Shaping a nanobody against Ribonuclease T

A surface that mixes acidic and basic side chains with small nonpolar patches poses a chemical problem: a binder must cover the nonpolar parts without stripping water from charges it cannot pair. The site considered here, spread over helices, strands and loops of Ribonuclease T from Gammaproteobacteria, was such a surface. Every structure and every statement about binding that follows came from computational prediction rather than measurement.

Target sequence: MKDTDSQTPPDTATTPSIAERFRGFLPVVVDVETAGFNAQTDALLEIACIPILMDEQGKLYQGKALGAHIEPFAGANLEASALKFTGINPNSPMRKAISEDEKTALRRIFKALKAIKKEHGCRQCILVGHNAHFDLGFLNAAIARTNSKNHSPFHAFSVLDTATLAALSFGHTVLARTCVMAGIEFNNDNAHSALYDTQKTAELFCKICNETPMLNKSAQTDDLSKNNED

Starting nanobody: EVQLQASGGGLVQAGGSLRLSCAASGSSGYDITWAWYRQSPGKERELVAKSTADGGTYADSVKGRFTISNDAAKNTVDLQMNSLKPEDTAVYYCNAVLYGLRGNIFIIFQVWGQGTQVTVSS

The predicted pose of the binder on its target:
């Protein structure tokens, strides 16, 4: 009788969880590649997402990467300078062969993120990005175009911005510079690829969070299910 | 190494049905999107069905007769082919587009199955 909960996982009441770390938010690092700066008119061309998880020691680590090459939406503007900057040719037969329409890509990614969110006890995702409102803007525009609001696990306007965290931690905001200052390998030949930048942003986010103690440790133990009006 | 193994082809009479299946191995850690292509002698390979948020998109010649479906837990895709016609005779290829990390670098790439012959007799 001493082991009455033998079918229960080991007691995790003292083990930190990602749900407790950010008040029920699952952080998801997002980077996009676009055909311009205007989220309403310019094509979304690539998206990459990396959910951030927590180990038994309370350290943040990267989860499974998700992403897509995205077919420009009907009528989308394609700024030539943006295409040159990214090196993306949306009309290339090779790219078309591996691309998805916005709705299919978003619904697949959101379904996977909702499963991860649920598995880890989170109630919502929060976008993490470097200059994060750029990525959120394009994501929200694509959600609107595809009628995917009820499918999205993301908070509509809240973000965690690694540029701000980098400024606090290192006094600099440029992703490449702050990665190097954090001891994170950064190959400039790969810079400005959405896929590479997403992974490096995720490394930076995890490193800063893991090496920076919270100023109020009681916030780390708050449970969203605890209604403190007992 | 990711590999696709297709099965289920063969000879069938016009009006009959076949179900093709394709399974991915070595794909742990990758997200997969699925399609089926076919190639008749003397013709270019053509898209038959592509898995989408709304179930699938289909070539006009197969709409209402073919259905694509996939099982994410098993990393498989199927193509149910009904009301088969002699014009459906071709080698059928499953196609996977994989997204994920190799080391700390994201990659997107295609993998093709080796093809399975479907022959529809009059």
């Amino acid at each position: 009788m001493k082991d009455t909960d033998s079918q229960t996982p080991p007691d995790t009441a003292t083990t930190p969880s990602i749900a407790e770390r950010f008040r029920g938010f699952l952080p998801v690092v997002v980077d996009v590649e676009t055909a311009g700066f205007n989220a309403q008119t310019d094509a979304l061309l690539e998206i990459a997402c990396i959910p951030i998880l927590m180990d038994e020691q309370g350290k943040l680590y990267q989860g499974k990467a998700l992403g897509a090459h995205i077919e420009p939406f009907a009528g989308a503007n394609l700024e030539a300078s943006a295409l040159k900057f990214t090196g993306i040719n949306p009309n290339s037969p090779m790219r078309k062969a591996i691309s998805e329409d916005e709705k299919t890509a978003l619904r697949r990614i959101f379904k996977a993120l909702k499963a991860i969110k649920k598995e880890h006890g989170c109630r919502q995702c929060i976008l993490v990005g470097h200059n994060a409102h750029f990525d959120l803007g394009f994501l929200n525009a694509a959600i609107a175009r595809t009628n995917s609001k009820n499918h999205s696990p993301f908070h509509a306007f809240s973000v965690l911005d690694t540029a701000t965290l980098a400024a606090l931690s290192f006094g600099h905001t440029v992703l490449a510079r702050t990665c190097v200052m954090a001891g994170i390998e950064f190959n400039n030949d790969n810079a400005h690829s959405a896929l590479y930048d997403t992974q490096k942003t995720a490394e930076l986010f995890c490193k800063i969070c893991n090496e920076t103690p919270m100023l109020n440790k009681s916030a780390q133990t708050d449970d969203l299910s605890k209604n403190n009006e007992d | 190494e990711v590999q696709l193994q297709a099965s289920g082809g063969g000879l069938v009479q016009a009006g009959g049905s076949l179900r093709l299946s394709c399974a991915a191995s070595g794909s742990s850690g990758y997200d997969i999107t699925w399609a089926w292509y076919r190639q008749s002698p003397g013709k270019e390979r053509e898209l038959v069905a592509k898995s989408t948020a709304d179930g699938g998109t289909y070539a006009d010649s197969v709409k209402g007769r073919f259905t694509i479906s996939n099982d994410a837990a098993k990393n498989t895709v199927d193509l149910q082919m009904n009301s088969l016609k002699p014009e459906d005779t071709a080698v059928y290829y499953c196609n996977a587009v994989l997204y994920g990390l190799r080391g700390n670098i994201f990659i997107i790439f295609q993998v093709w199955g080796q093809g399975t012959q479907v022959t529809v007799s009059s």

Residues are numbered sequentially along each chain, not by an antibody scheme. All substitutions were in the binder's complementarity-determining regions (CDRs), and each variant was built from, and compared with, the running best.

The first variant carried Y99R in CDR3, where Tyr99 had rested against target Gly67 and Ala68. It scored far above the starting design and became the running best. Arg99 formed a salt bridge with target Glu100 and a hydrogen bond to the backbone of target Ile98, while binder Asp31 gained a salt bridge with target Lys64. The long, charged side chain probably earned enough from its partners to offset lying near the target's like-charged Arg108.

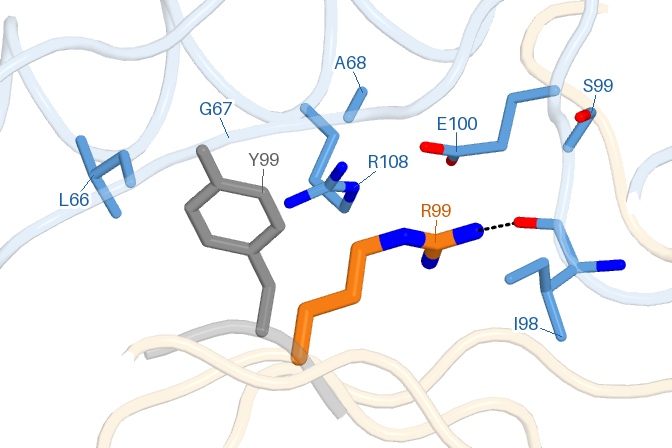
Y99R near target Ile98, Glu100 and Arg108, with the old side chain gray, the new one orange and target residues blue. The close-ups each come from a single predicted structure, whose polar contacts are dashed; the text counts only contacts that most of the models share.

S51T and T52F altered neighboring CDR2 residues. Both had grazed target Thr104, and Thr52 also target Asp101. Predicted affinity was much lower, and the pair was dropped. Phe52 lay against target Thr104 and Thr51 made no lasting contact, while binder Lys50 lost its salt bridge to target Glu71 and its hydrogen bond to the target's Ser99 backbone. The added bulk may have displaced the loop, though neither substitution was tested alone.

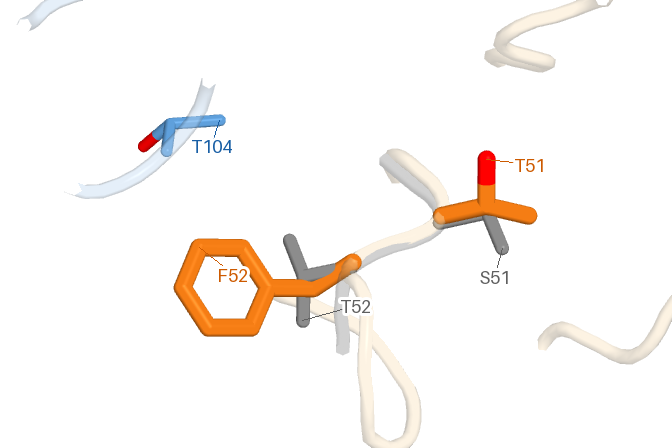
S51T and T52F beside target Thr104, with the earlier binder overlaid on the variant's pose.

F106S replaced a CDR3 ring that covered target Ala65, Leu66, Gly67 and Leu195. The variant underperformed badly in silico and was discarded. It could not be placed reliably on the target, plausibly because a small, polar serine left this nonpolar patch uncovered.

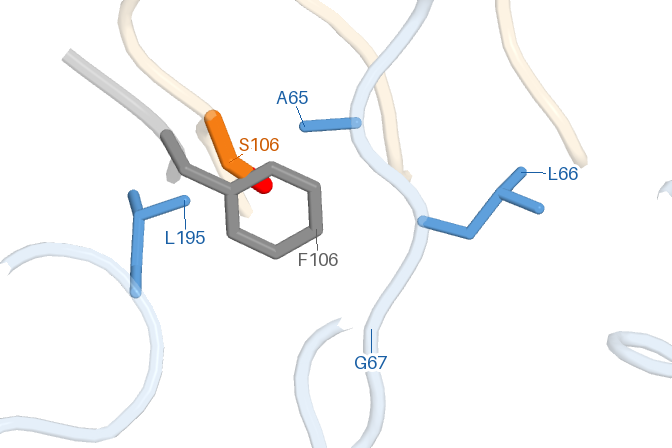
F106S with target Ala65, Leu66, Gly67 and Leu195.

The next variant combined A53G, R99Y and F106L. In CDR2, Ala53 had touched target Lys103, Thr104 and Arg107, and its backbone had hydrogen-bonded to that threonine. Arg99 had paired with target Glu100, and Phe106 had covered the nonpolar patch. The combination scored far below the running best and was rejected. No dependable binding geometry emerged, and with several contact points altered, the cost could not be divided among them.

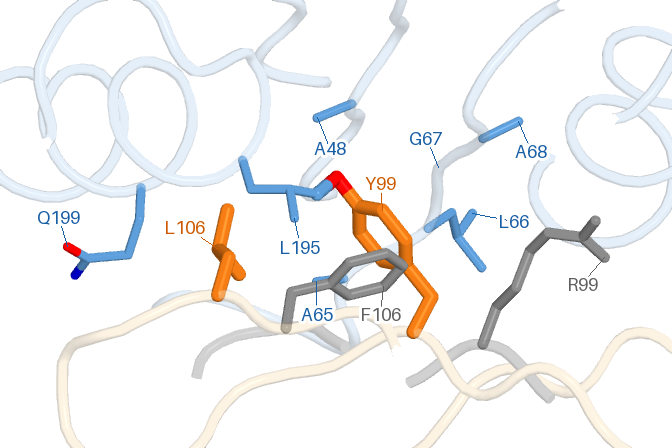
R99Y and F106L near target Ala65, Gly67, Ala68 and Leu195.

G29D in CDR1 was paired with L101Y in CDR3. Gly29 had only brushed target Lys64, and Leu101 had lightly touched target Ala65 and Gln199. This variant outperformed the running best in silico and took its place. Tyr101 settled against target Lys64 and Ala65 and hydrogen-bonded to the latter's backbone. Asp29 found no steady partner, and binder Asp31 gave up its salt bridge to target Lys64 while gaining contact with target Arg108. Tyrosine, offering both a ring and a hydroxyl, seemed the likelier contributor, but its effect was not isolated.

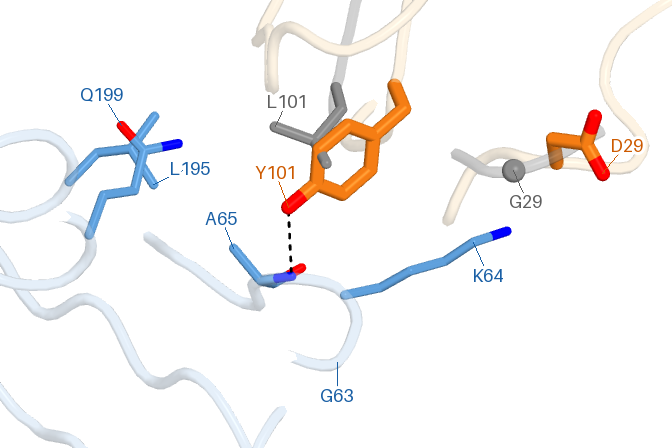
L101Y and G29D near target Lys64, Ala65 and Gln199.

D31I, K50E and Y101V came together. Asp31 in CDR1 had formed a salt bridge with target Arg108, Lys50 in CDR2 another with target Glu71, and Tyr101 had held target Lys64 and Ala65. Predicted affinity fell sharply, and the set was abandoned. The pose was uncertain. Placing a glutamate opposite target Glu71 would be expected to cause repulsion, although the other substitutions also removed polar interactions.

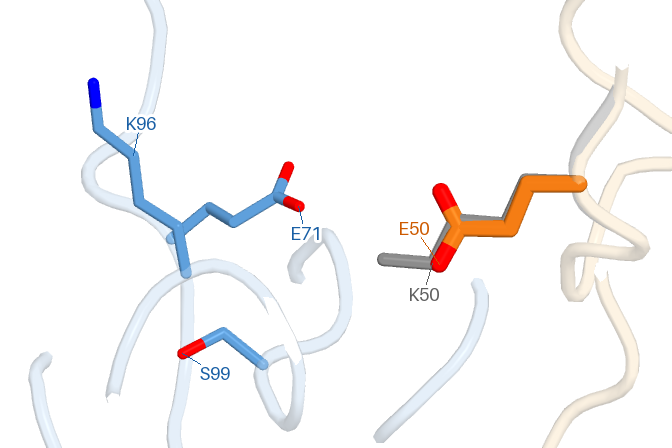
K50E overlaid on the earlier design's pose, with target Glu71, Lys96 and Ser99.

I105A shortened a CDR3 residue that had no consistent contact with the target. The variant scored about level with the running best, which was retained. Ala105 likewise stayed clear of the target, suggesting that this side chain mattered little, although binder Ala53 lost touch with target Arg107.

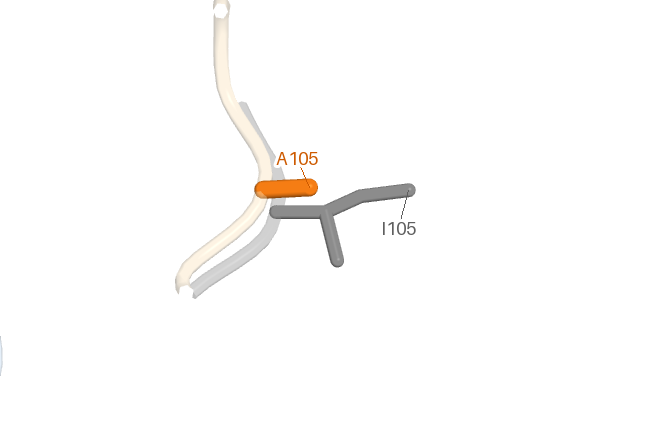
I105A, with no target residue close enough to be drawn.

D31G and F106L removed the carboxylate paired with target Arg108 and the ring over the nonpolar patch. The result scored below the running best and was not kept. Gly31 had no steady contact, and Leu106 reached only target Gly67. Binder Arg99 also lost its backbone hydrogen bond. New contacts from binder Lys50 to the target's Lys96 backbone and from binder Asn104 to target Lys64 apparently did not compensate.

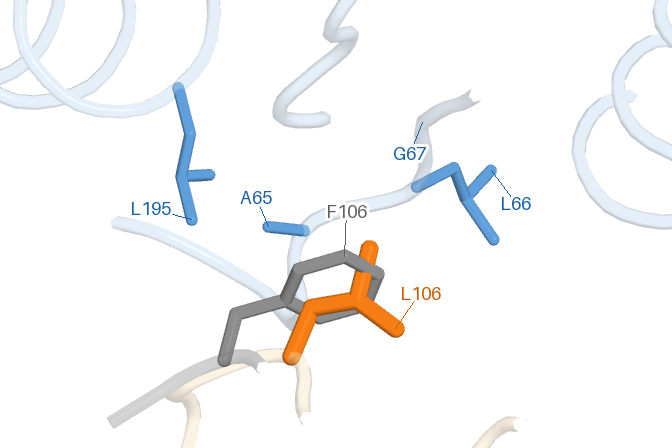
F106L with target Ala65, Leu66, Gly67 and Leu195.

T33H changed a CDR1 residue at the fringe of target Glu100. Its predicted affinity was far lower, so threonine stayed. No trustworthy pose was found. The imidazole ring may have been too large for a position near the pairing of binder Arg99 with target Glu100.

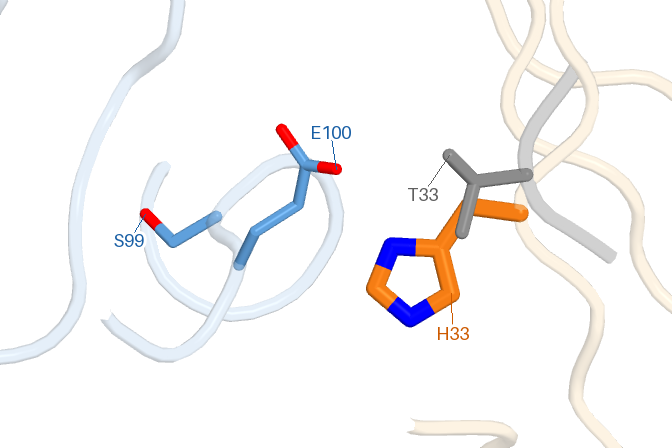
T33H beside target Ser99 and Glu100.

F106L was then made alone, again replacing the ring that spanned target Ala65, Leu66, Gly67 and Leu195. It underperformed the running best in silico and was set aside. Leu106 retained only target Gly67, and the salt bridge from binder Asp31 to target Arg108 disappeared. Nonpolar character alone thus seemed insufficient, and the patch probably needed the breadth of the ring. This substitution could also account for the decline seen when it accompanied D31G.

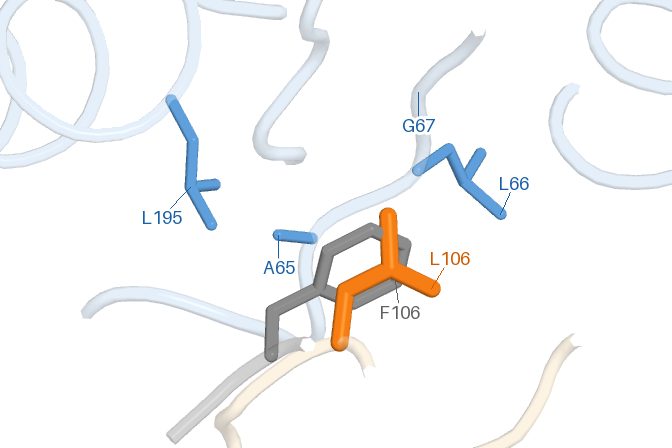
F106L by itself, near target Ala65, Leu66, Gly67 and Leu195.

D54E and R99L altered the CDR2 aspartate paired with target Lys103 and the arginine paired with target Glu100. The variant scored far below the running best and was discarded. Its placement was unresolved. Leucine could supply neither the charge nor the side-chain hydrogen bonds of arginine, a likely cost, while the effect of lengthening Asp54 remained unknown.

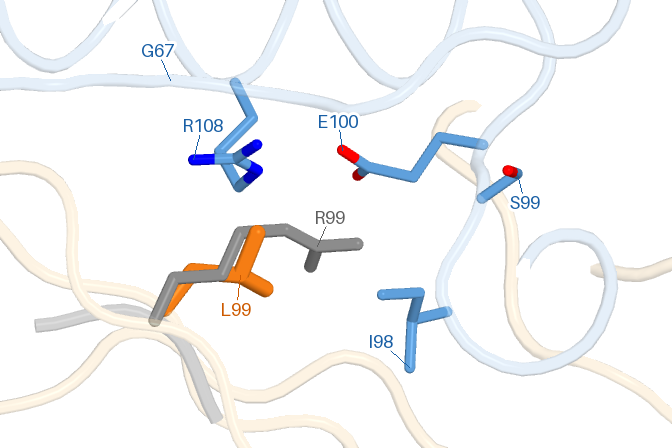
R99L overlaid on the earlier design's pose, near target Ile98, Glu100 and Arg108.

D31P, Y101W and F106W replaced the partner of target Arg108 and the rings lying along target residues 64 to 67. Predicted affinity was much lower, and none was carried forward. The model gave no reliable complex. The tryptophans may have crowded one another, or proline may have distorted CDR1; the variant could not distinguish these explanations.

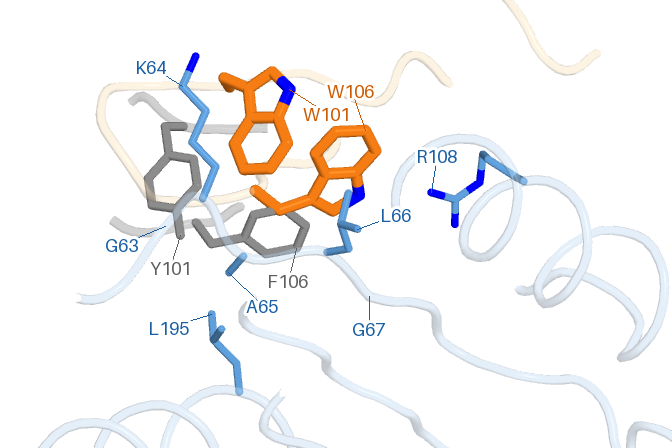
Y101W and F106W near target Lys64, Ala65, Leu66 and Leu195.

T33S, I107V and F109V each made a side chain smaller. Thr33 had skimmed target Glu100, while the CDR3 residues Ile107 and Phe109 had no stable target contacts. The variant scored above the running best and replaced it. Ser33 still only skimmed target Glu100, and neither valine engaged the target. The contacts did not explain the gain, and no single substitution could be credited.

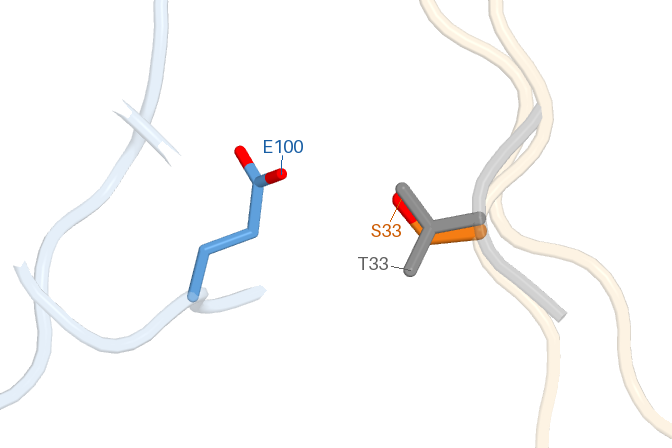
T33S beside target Glu100.

R99Y, on its own, exchanged the arginine bound to target Glu100 and the target's Ile98 backbone for the original tyrosine. It underperformed by a wide margin in silico, and arginine was kept. Tyr99 hydrogen-bonded to target Glu100 and touched target Arg108, but the salt bridge and backbone bond were gone. A neutral hydroxyl was apparently a poor substitute, even though it removed the nearby like charge.

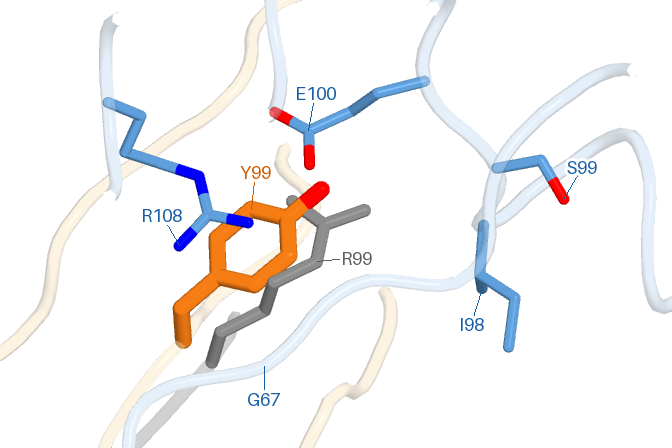
R99Y with target Ile98, Glu100 and Arg108.

K50Y replaced the lysine linking target Glu71 and the target's Ser99 backbone. Predicted affinity dropped steeply, and the variant was rejected. The binder shifted, with Tyr50 hydrogen-bonding to target Glu100 and touching target Thr104. Binder Asp54 gained a salt bridge with target Arg107, but binder Ala53 lost its backbone hydrogen bond. The lysine had probably helped fix the position of CDR2.

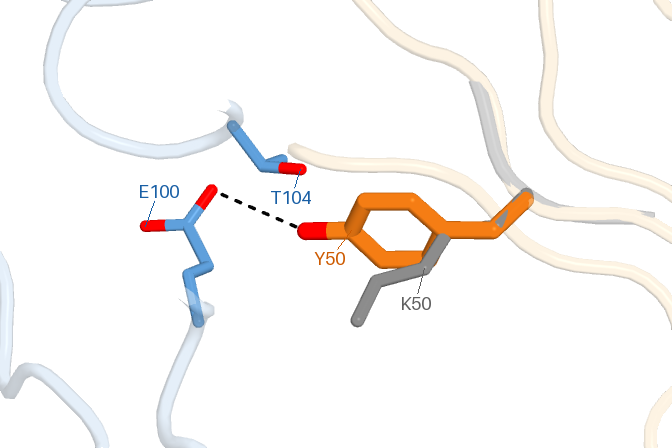
K50Y near target Glu100 and Thr104, with the earlier binder overlaid on the variant's pose.

D31P and R99Y together removed the partners of target Arg108 and Glu100. This variant scored far below the running best and was not adopted. In a shifted pose, Pro31 had no lasting contact, and Tyr99 hydrogen-bonded to target Arg108 and the target's Gly67 backbone. Binder Asp29 paired with target Lys64, but binder Tyr101 lost its backbone bond. Losing arginine could have sufficed, so the cost of proline remained unclear.

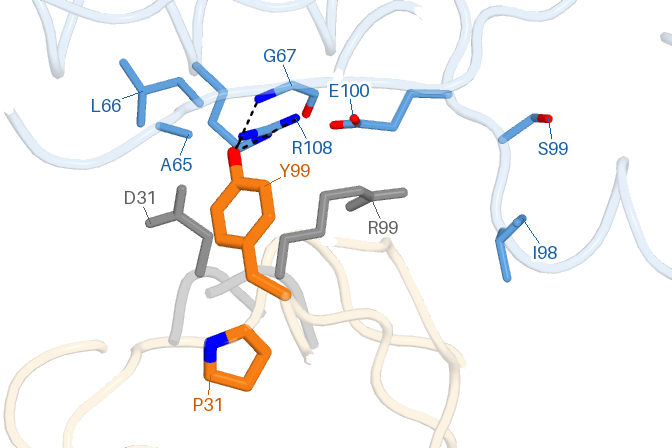
R99Y and D31P near target Gly67, Glu100 and Arg108.

A53G, R99Y and F106L were combined again on the current running best, altering the contacts with target Thr104, Glu100 and the nonpolar patch. Predicted affinity was far lower, and the set was dropped. No convincing pose resulted. R99Y and F106L had each been unfavorable alone, so little could be inferred about glycine.

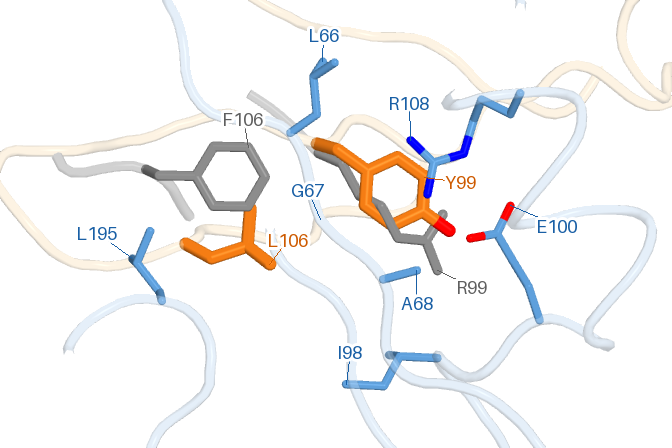
R99Y and F106L near target Leu66, Ile98, Glu100 and Leu195.

The best design overall carried G29D, T33S, Y99R, L101Y, I107V and F109V. It scored far above the starting nanobody, and its interface was predicted with confidence.

Final nanobody: EVQLQASGGGLVQAGGSLRLSCAASGSSDYDISWAWYRQSPGKERELVAKSTADGGTYADSVKGRFTISNDAAKNTVDLQMNSLKPEDTAVYYCNAVLRGYRGNIFVIVQVWGQGTQVTVSS

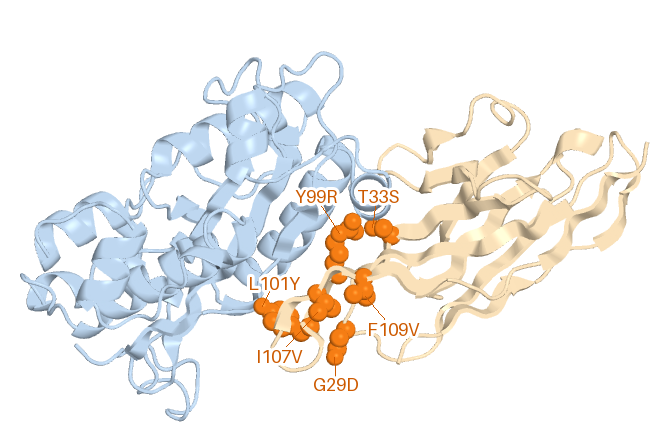
The final complex, with the target pale blue, the binder pale orange and the side chains that differ from the start as orange spheres.

The predictions favored a binder with positive charges facing the target's acidic residues and a ring over its nonpolar patch. Single substitutions supported Arg99 for target Glu100 and the Ile98 backbone, Lys50 for target Glu71 and the Ser99 backbone, and Phe106 over target Ala65, Leu66 and Leu195. Less directly, they favored Tyr101 against target Lys64 and Ala65, and aspartates at binder positions 31 and 54 opposite target Arg108 and Lys103. Binder Ala53 fitted against target Thr104, while binder Val97, Ile108 and Gln110 surrounded target Ile98. The changes to avoid, by these predictions, were neutralizing binder position 99 or 50, shrinking Phe106, and probably adding bulk at position 33 or around 51 and 52.